Nanobody changes against a Flavobacterium DUF4296 protein

The target is a DUF4296 domain-containing protein from Flavobacterium: MKTGLALLSFLFLLTSCKDTGISKPKNLIEEDKMVDIIYDLALLEGIKVHNPANLQNVNSNEFVCKKYKIDSLQFVKSTQFYASDISNYKKMYEEVGKRIEKNKSYLDSIESKANKK

The starting nanobody, numbered sequentially along the chain: EVQLVESGGGLVQPGGSLRLSCAASDYTFSLYSVGWYRQAPGKGREFVAAINPFGLTFYADSVKGRFTISRDNSKNTVYLQMNSLRAEDTAVYYCAAGQMGLPSRVYWGQGTQVTVSS

Predicted starting complex, target first:
């Protein structure tokens, strides 16, 4: 009696890792557009982290939803769909990283010229 | 579900160094933005440093030049190297992690104590 309940609790914990297949939403955000959105979120993150009251703040998501004319459920469902394919999602992040590196080199170049003037 | 475990806190003299670690249970941790926050006695929680999946780093002005955040994705771990420690750095240090596109999901560790005292 006492050991049976403990075993049941243990088995429940083991099933907590069940992967649920994420169906493609009807209004899936196009992959290239998702890459643009993730890039914008990465740049906005510096503002968000400096205000710890905003850690779970939805303002940056609301900004990109307004900018790209998408709704927040569409954005959440699209994000879940792309993230369910980890291999492809990592490729999308690699593209964002390439854009950041290109922009960083440009910003460093502008800063260097400004400091000499 | 992501579990975060901080380690590396302790007692150190002023001018000393410590390295904090934040280890994660999730193999997709390389896709997370990770930050360090601290709370001193009688004060609110404050931002210390953060690193995103793309290697961009952010620092509070009070730690810039003394602290360095880094990540090793092969170990699912983020580090905070703290040099030139001062009494004012005494706090409980927490790591926090979140994925972009899932704005309601931020995971927190339990914290590690850092005490800077003579």
């Amino acid at each position: 009696m006492k050991t049976g309940l403990a075993l049941l609790s243990f088995l429940f914990l083991l099933t907590s890792c069940k992967d649920t297949g994420i169906s493609k939403p009807k209004n899936l955000i196009e992959e290239d557009k998702m890459v643009d959105i993730i890039y914008d979120l990465a740049l906005l993150e510096g503002i968000k982290v400096h205000n710890p009251a905003n850690l779970q703040n939805v303002n940056s998501n609301e900004f990109v939803c307004k900018k790209y004319k998408i709704d927040s459920l569409q954005f959440v469902k699209s994000t879940q769909f792309y993230a369910s394919d980890i291999s492809n999602y990592k490729k999308m992040y690699e593209e964002v990283g390439k854009r950041i590196e290109k922009n960083k080199s440009y910003l460093d170049s502008i800063e260097s010229k400004a400091n000499k003037k | 579900e992501v579990q975060l475990v901080e380690s590396g806190g302790g007692l150190v003299q002023p001018g000393g160094s410590l390295r904090l670690s934040c280890a994660a249970s999730d193999y997709t941790f390389s896709l997370y933005s990770v930050g360090w926050y601290r709370q001193a006695p009688g004060k609110g929680r404050e931002f210390v440093a953060a690193i995103n999946p793309f290697g961009l780093t952010f620092y509070a002005d009070s730690v810039k030049g003394r602290f360095t955040i880094s990540r090793d994705n092969s170990k699912n771990t983020v580090y905070l190297q703290m040099n030139s420690l001062r009494a004012e750095d005494t706090a409980v240090y927490y790591c926090a992690a979140g994925q972009m596109g899932l704005p309601s999901r931020v995971y927190w560790g339990q914290g590690t104590q850092v005490t800077v005292s003579s």

Nothing here is measured: both the structures and the effects on binding are a model's predictions.

1. With L to S at position 56 and F to Y at 58, the binder's predicted affinity falls sharply. In the starting CDR2, L56 lies against target I100, and F58 covers target G46 and V49. Both replacements add polarity at a nonpolar surface, which may be the trouble, but the mutant has no reliable pose to inspect. The start remains the parent sequence.

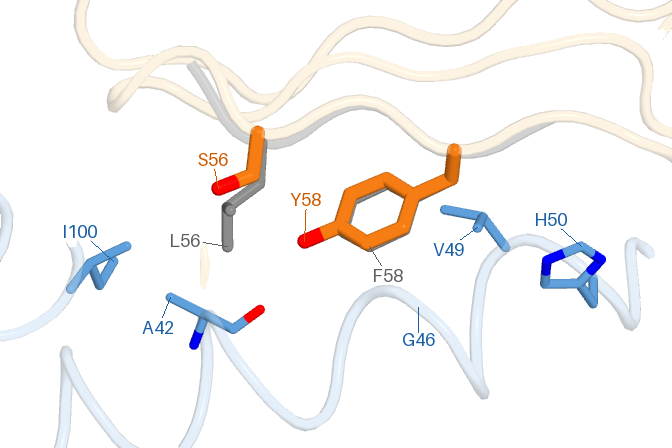
F to Y at 58 and L to S at 56, overlaid on the parent's pose, with old side chains gray, new ones orange and target residues, including G46, V49 and I100, blue. Each close-up shows one of several predicted models, with close polar atoms joined by dashes; only those that persist from model to model count as bonds in the text.

2. The form with L to V at position 31, S to Y at 33 and M to N at 100 is predicted to grip the target far less tightly. The parent's L31 touches target Y93, S33 hydrogen-bonds to target E45, and M100 meets target L41 and A42. The mutant cannot be placed confidently, so crowding at 33 and lost hydrophobic contact are only plausible causes.

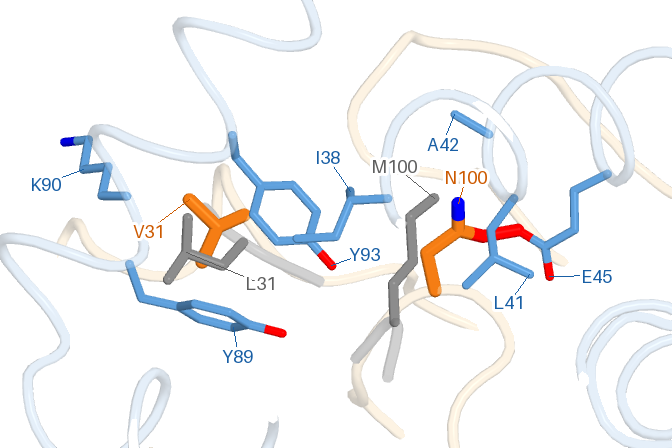
M to N at 100 and L to V at 31, with target L41, A42 and Y93.

3. Once F to I at position 58 and S to I at 104 are in the sequence, affinity is expected to be lower. Binder S104 has no steady partner to lose, whereas branched isoleucine may cover target G46 and V49 less well than the flat F58 ring. The pose is too uncertain to check this, and the parent sequence stays.

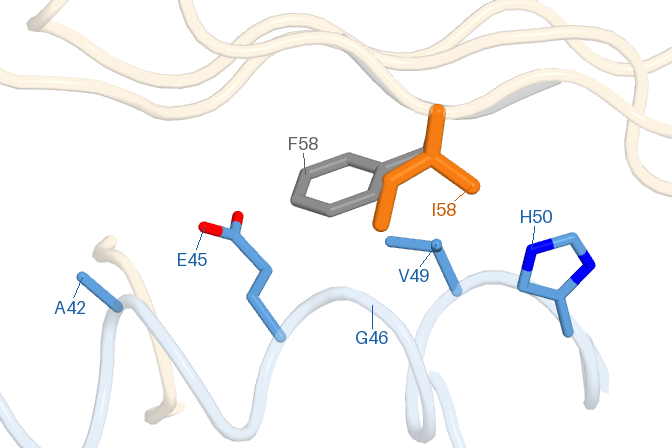
F to I at 58, overlaid on the parent's pose beside target G46 and V49.

4. What S to D at position 30, S to T at 33 and M to L at 100 produce is tighter predicted binding. Binder S30 only grazes target K90, but negatively charged D30 forms a salt bridge with it. T33 keeps the hydrogen bond to target E45 and, with an extra methyl group, also packs against it. L100 retains target L41 and A42 and adds E45. Any of these gains could matter, and all three changes enter the parent sequence.

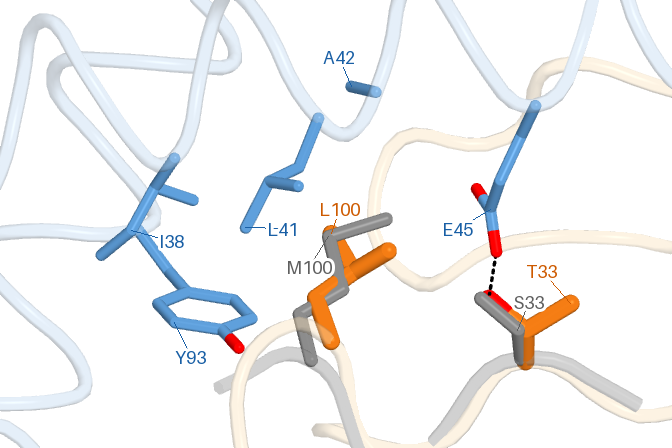
M to L at 100 and S to T at 33, with target L41, A42 and E45.

5. With L to F at position 31, F to H at 58 and L to R at 100, computed affinity drops steeply. The parent's L31 sits against target Y89, K90 and Y93, while F58 and L100 both touch target E45 and its nonpolar neighbors. Arginine might seem a natural partner for that glutamate, but it could also put charge against target L41 and A42. No dependable pose emerges to settle this.

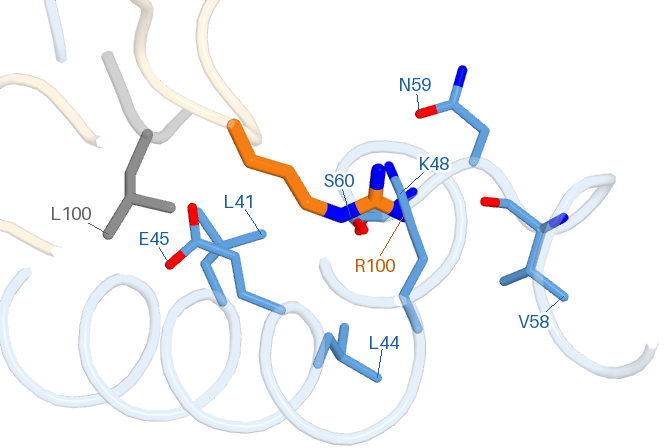
L to R at 100, overlaid on the parent's pose near target L41, E45 and K48.

6. The mutant with L to V at position 31 and Y to G at 59 holds the target much less tightly in the model. V31 still reaches target Y89, K90 and Y93, and the binder's Y59 had only brushed target H50. However, the pose shifts: binder F47 leaves target V49 and P103 leaves target V76, although Y27 gains a backbone hydrogen bond to target K90. Glycine may loosen the strand supporting CDR2.

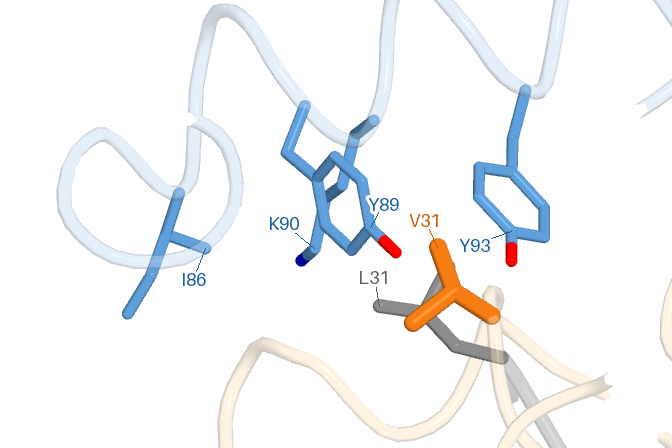
L to V at 31, with target Y89, K90 and Y93.

7. Once F to L at positions 54 and 58 and L to F at 102 are in place, predicted affinity is much lower. The parent's F54 nestles among target A42, Y93, V96 and I100, F58 spans target E45, G46 and V49, and L102 touches target T79. Removing both CDR2 rings plausibly costs packing area, though the mutant's placement is unresolved.

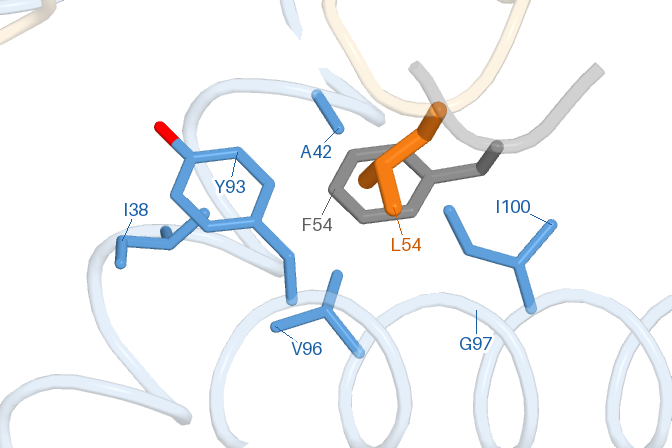
F to L at 54, with target A42, Y93, V96 and I100.

8. L to V at position 31 and F to N at 58 produce weaker modelled binding. V31 keeps target Y89 and Y93 but loses K90. N58 gives up the ring's packing and merely skims target E45 and K48. Elsewhere, binder L100 loses target L41 while F54 gains target G97. A small amide seems a poor cover for target G46 and V49, although valine may share the blame.

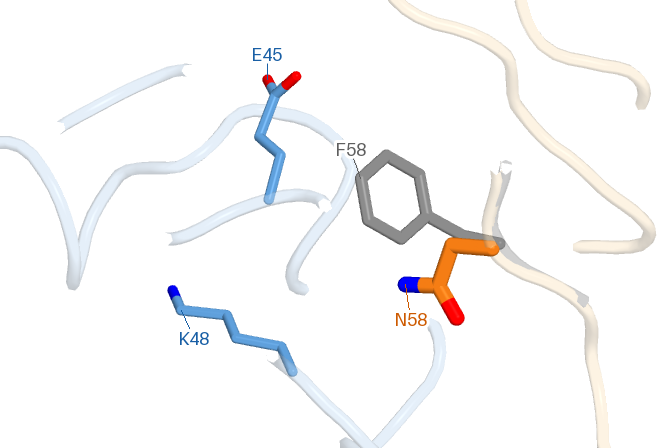
F to N at 58 near target E45 and K48, with the parent overlaid on the mutant's pose.

9. With N to R at position 52, F to L at 58 and L to E at 100, predicted affinity falls a long way. The parent's N52 hydrogen-bonds to target E45, which F58 and L100 also touch. Arginine may be too long for that spot, and binder E100 could repel E45. Both ideas rest on the old contacts, since no trustworthy new pose is found.

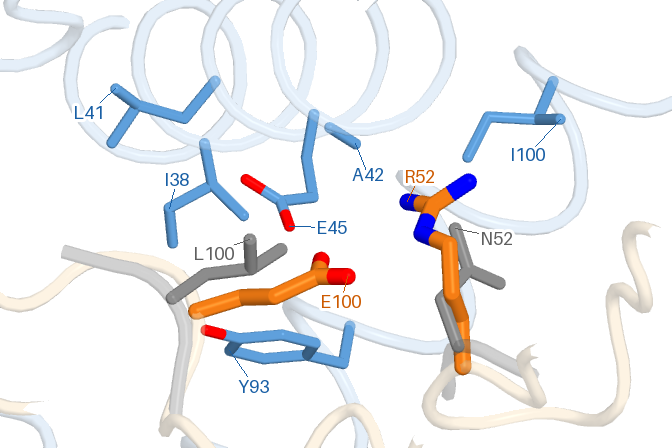
L to E at 100 and N to R at 52, with target L41, A42 and E45.

10. The form with P to L at position 53 and L to P at 102 is expected to grip less tightly. L53 touches target Y93 just as proline does. P102 trades target T79 for F75 and V76, binder P103 loses V76, and S104 gains a hydrogen bond to target N61. These contacts do not explain the decline, though exchanging prolines may alter the loops' preferred shapes.

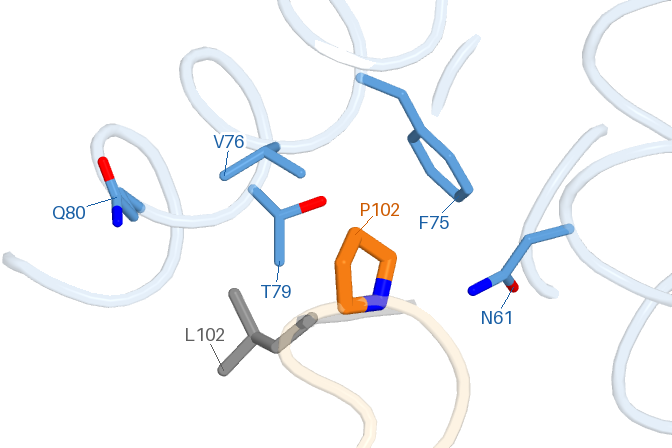
L to P at 102, with target F75, V76 and T79.

11. Once L to I at position 56, L to N at 100 and P to A at 103 are introduced, computed affinity is far lower. I56 preserves the contact with target I100. N100 keeps target L41 but loses A42 and E45, and A103 only grazes target V76, where proline fits snugly. Thinner hydrophobic packing along CDR3 is the likeliest reading.

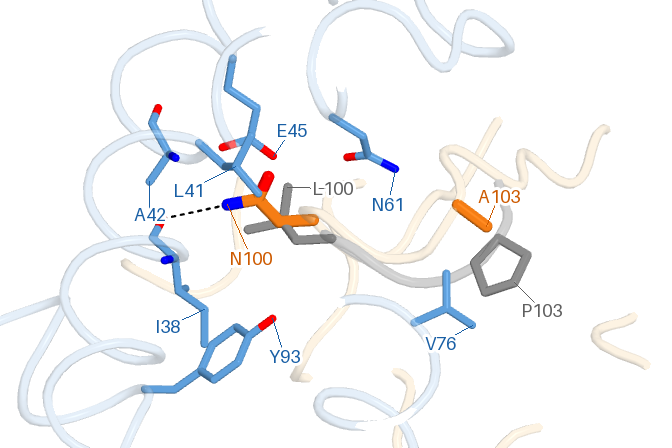
L to N at 100 and P to A at 103, with target L41, A42, E45 and V76.

12. What Y to W at position 27, N to V at 52 and P to S at 53 produce is much weaker predicted binding. The parent's Y27 hardly reaches target K90, while N52 bonds to target E45 and P53 rests on target Y93. Valine's side chain cannot make that hydrogen bond, and serine may relax the loop. With no convincing pose the causes stay open, and mutant 4 remains the parent sequence.

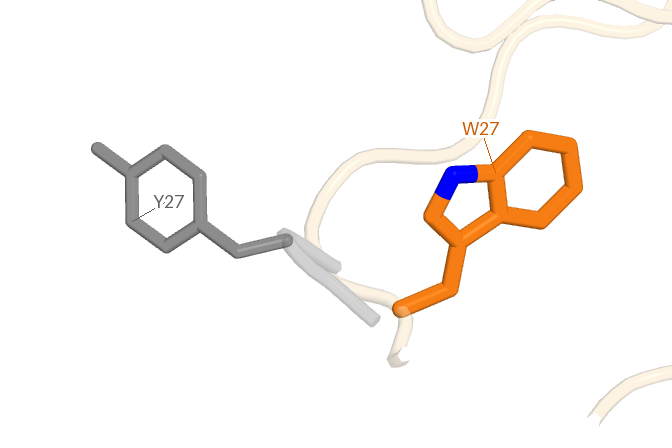
Y to W at 27, overlaid on the parent's pose, with no target residue close enough to draw.

13. With F to Y at both positions 54 and 58, predicted affinity rises. Both rings keep their partners, and Y54 adds target G97. Binder Q99 gains a hydrogen bond to target Y89 and L102 picks up target L41 and F75, while L56 loses target I100 and L100 loses target L41 and A42. Tyrosine apparently preserves the aromatic packing while contacts shift around it. This becomes the parent sequence, and it casts suspicion on S56 in mutant 1, although the background differs.

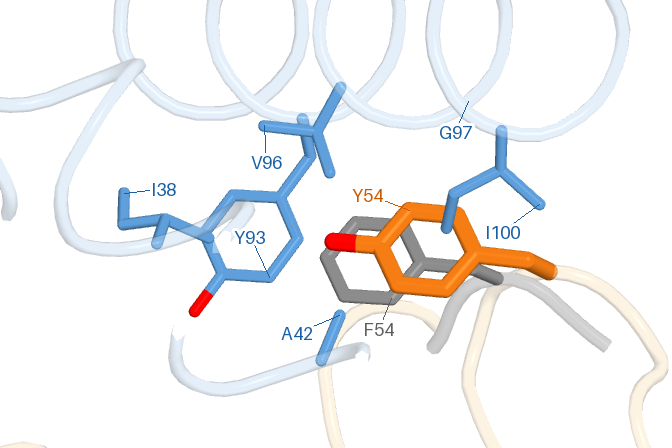
F to Y at 54, with target A42, Y93, V96, G97 and I100.

14. The mutant carrying N to Y at position 52, Y to M at 54 and S to Y at 104 has a far looser predicted grip. The changes affect N52's hydrogen bond to target E45, Y54's packing around target Y93, and the site of a backbone hydrogen bond to target Q56. Added bulk at 52 or 104, or the missing ring at 54, could be responsible, but the model offers no firm pose.

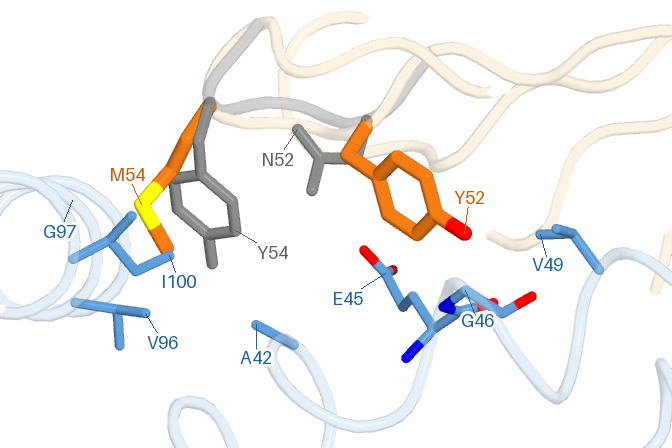
Y to M at 54 and N to Y at 52, overlaid on the parent's pose near target E45, V96 and I100.

15. Once Y to F at position 54, G to W at 98 and G to L at 101 are in the sequence, affinity is predicted to be higher. F54 keeps the same partners as tyrosine. G98 has no steady contact, whereas W98 hydrogen-bonds to target E45 and lies against target V49 and L55. L101 replaces glycine's glancing contacts with packing against target M34, I38, F75, T79 and Y89. Filling these spaces probably outweighs the losses, which include binder N52's bond to E45, though no change is isolated. All three are carried forward.

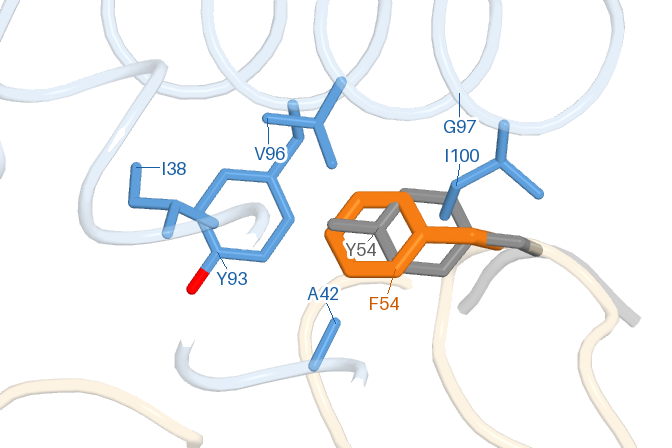
Y to F at 54, with target A42, Y93, V96, G97 and I100.

16. N to F at position 52, L to Q at 101 and V to S at 106 yield much weaker computed binding. The parent's N52 now only brushes target A42 and E45, but there may be no room for a ring. Q101 and S106 put polar groups where L101 meets the patch around target F75 and V106 meets target L55 and Q56. That mismatch is an inference, as the mutant's pose is uncertain.

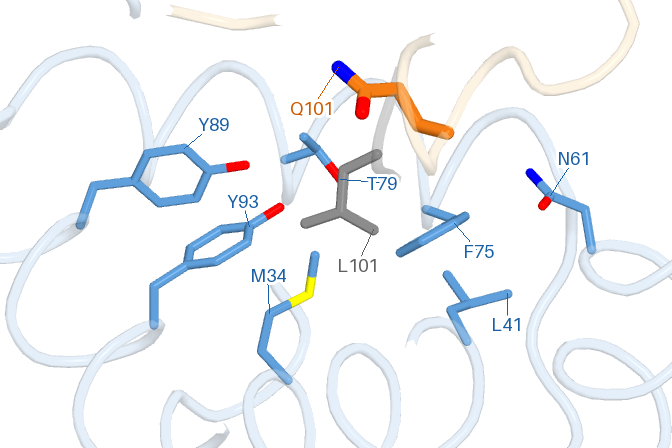
L to Q at 101, with target M34, F75, T79 and Y89.

17. With F to L at position 54 and Y to S at 58, modelled affinity falls. L54 keeps target Y93 and V96 but loses A42, G97 and I100. S58 lacks tyrosine's hydrogen bond to the backbone of target A42 and scarcely reaches target G46 and V49. New contacts, including binder T28 and L31 against target I86, apparently do not make up for the smaller side chains.

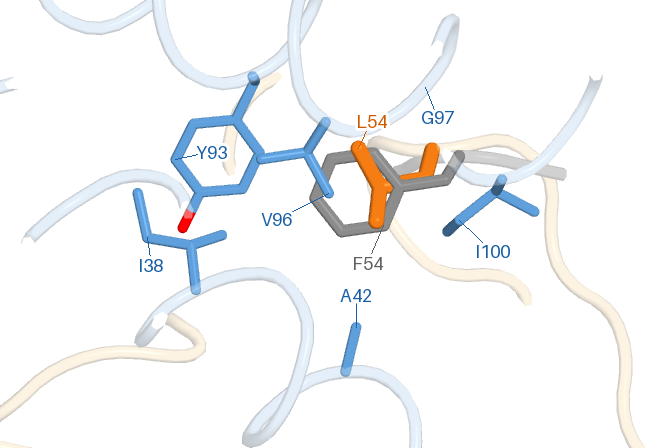
F to L at 54, with target A42, Y93, V96, G97 and I100.

18. The form with F to L at position 54 and L to F at 101 is predicted to grip far less tightly. L54 again reaches only target Y93 and V96. F101 gains a backbone hydrogen bond to target N61 but loses target M34 and I38, and binder L31 loses target Y93. The drop exceeds mutant 17's, suggesting that a rigid ring fits 101 less well than leucine.

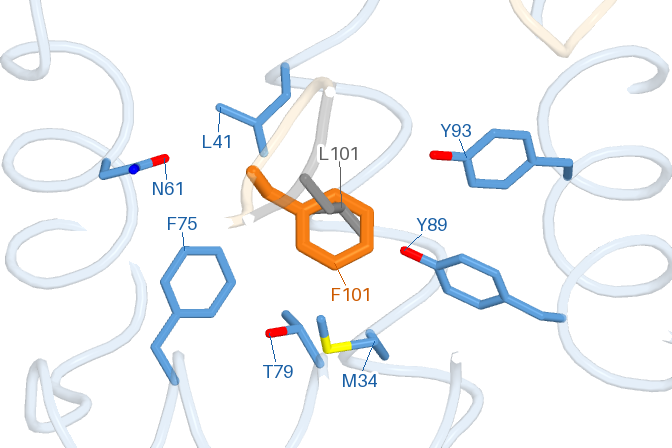
L to F at 101, with target M34, N61, F75, T79 and Y89.

The best design is mutant 15, predicted to bind far more tightly than the start: EVQLVESGGGLVQPGGSLRLSCAASDYTFDLYTVGWYRQAPGKGREFVAAINPFGLTYYADSVKGRFTISRDNSKNTVYLQMNSLRAEDTAVYYCAAWQLLLPSRVYWGQGTQVTVSS

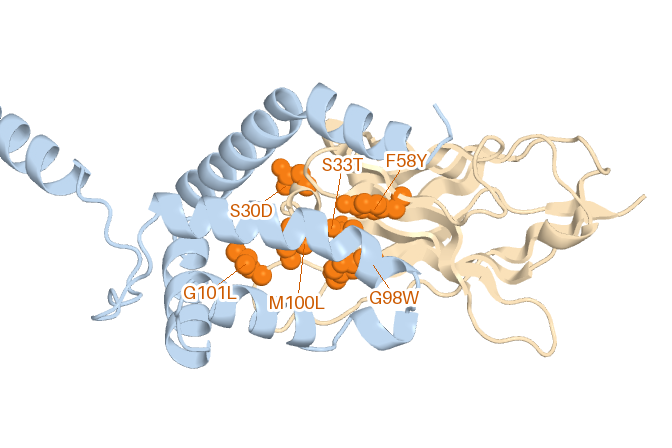
The final complex, with the target pale blue, the binder pale orange and side chains that differ from the start as orange spheres.

The predictions favor broad hydrophobic coverage of the target's helices, with a few well-placed polar groups. In CDR2, that means aromatic rings: F or Y at 54 against target A42, Y93, V96, G97 and I100, and Y at 58 over target G46 and V49. In CDR3, the favored set is W98 against target V49 and L55, L100 against target L41 and A42, and L101 in the patch around target M34, I38 and F75. Binder L31, P53, L56 and V106 extend the packing, as do framework Y37 and F47.

For polar contacts, the model favors an acid at binder position 30 facing target K90, and hydrogen-bond donors such as T33 and W98 facing target E45. It disfavors mutants that remove the rings at 54 or 58, put polar or charged side chains at 100 or 101, replace L101 with a ring, or exchange N52 for something bulky or nonpolar. Since every mutant combines changes, the preferences that recur, at 54, 58 and 100, are the best supported.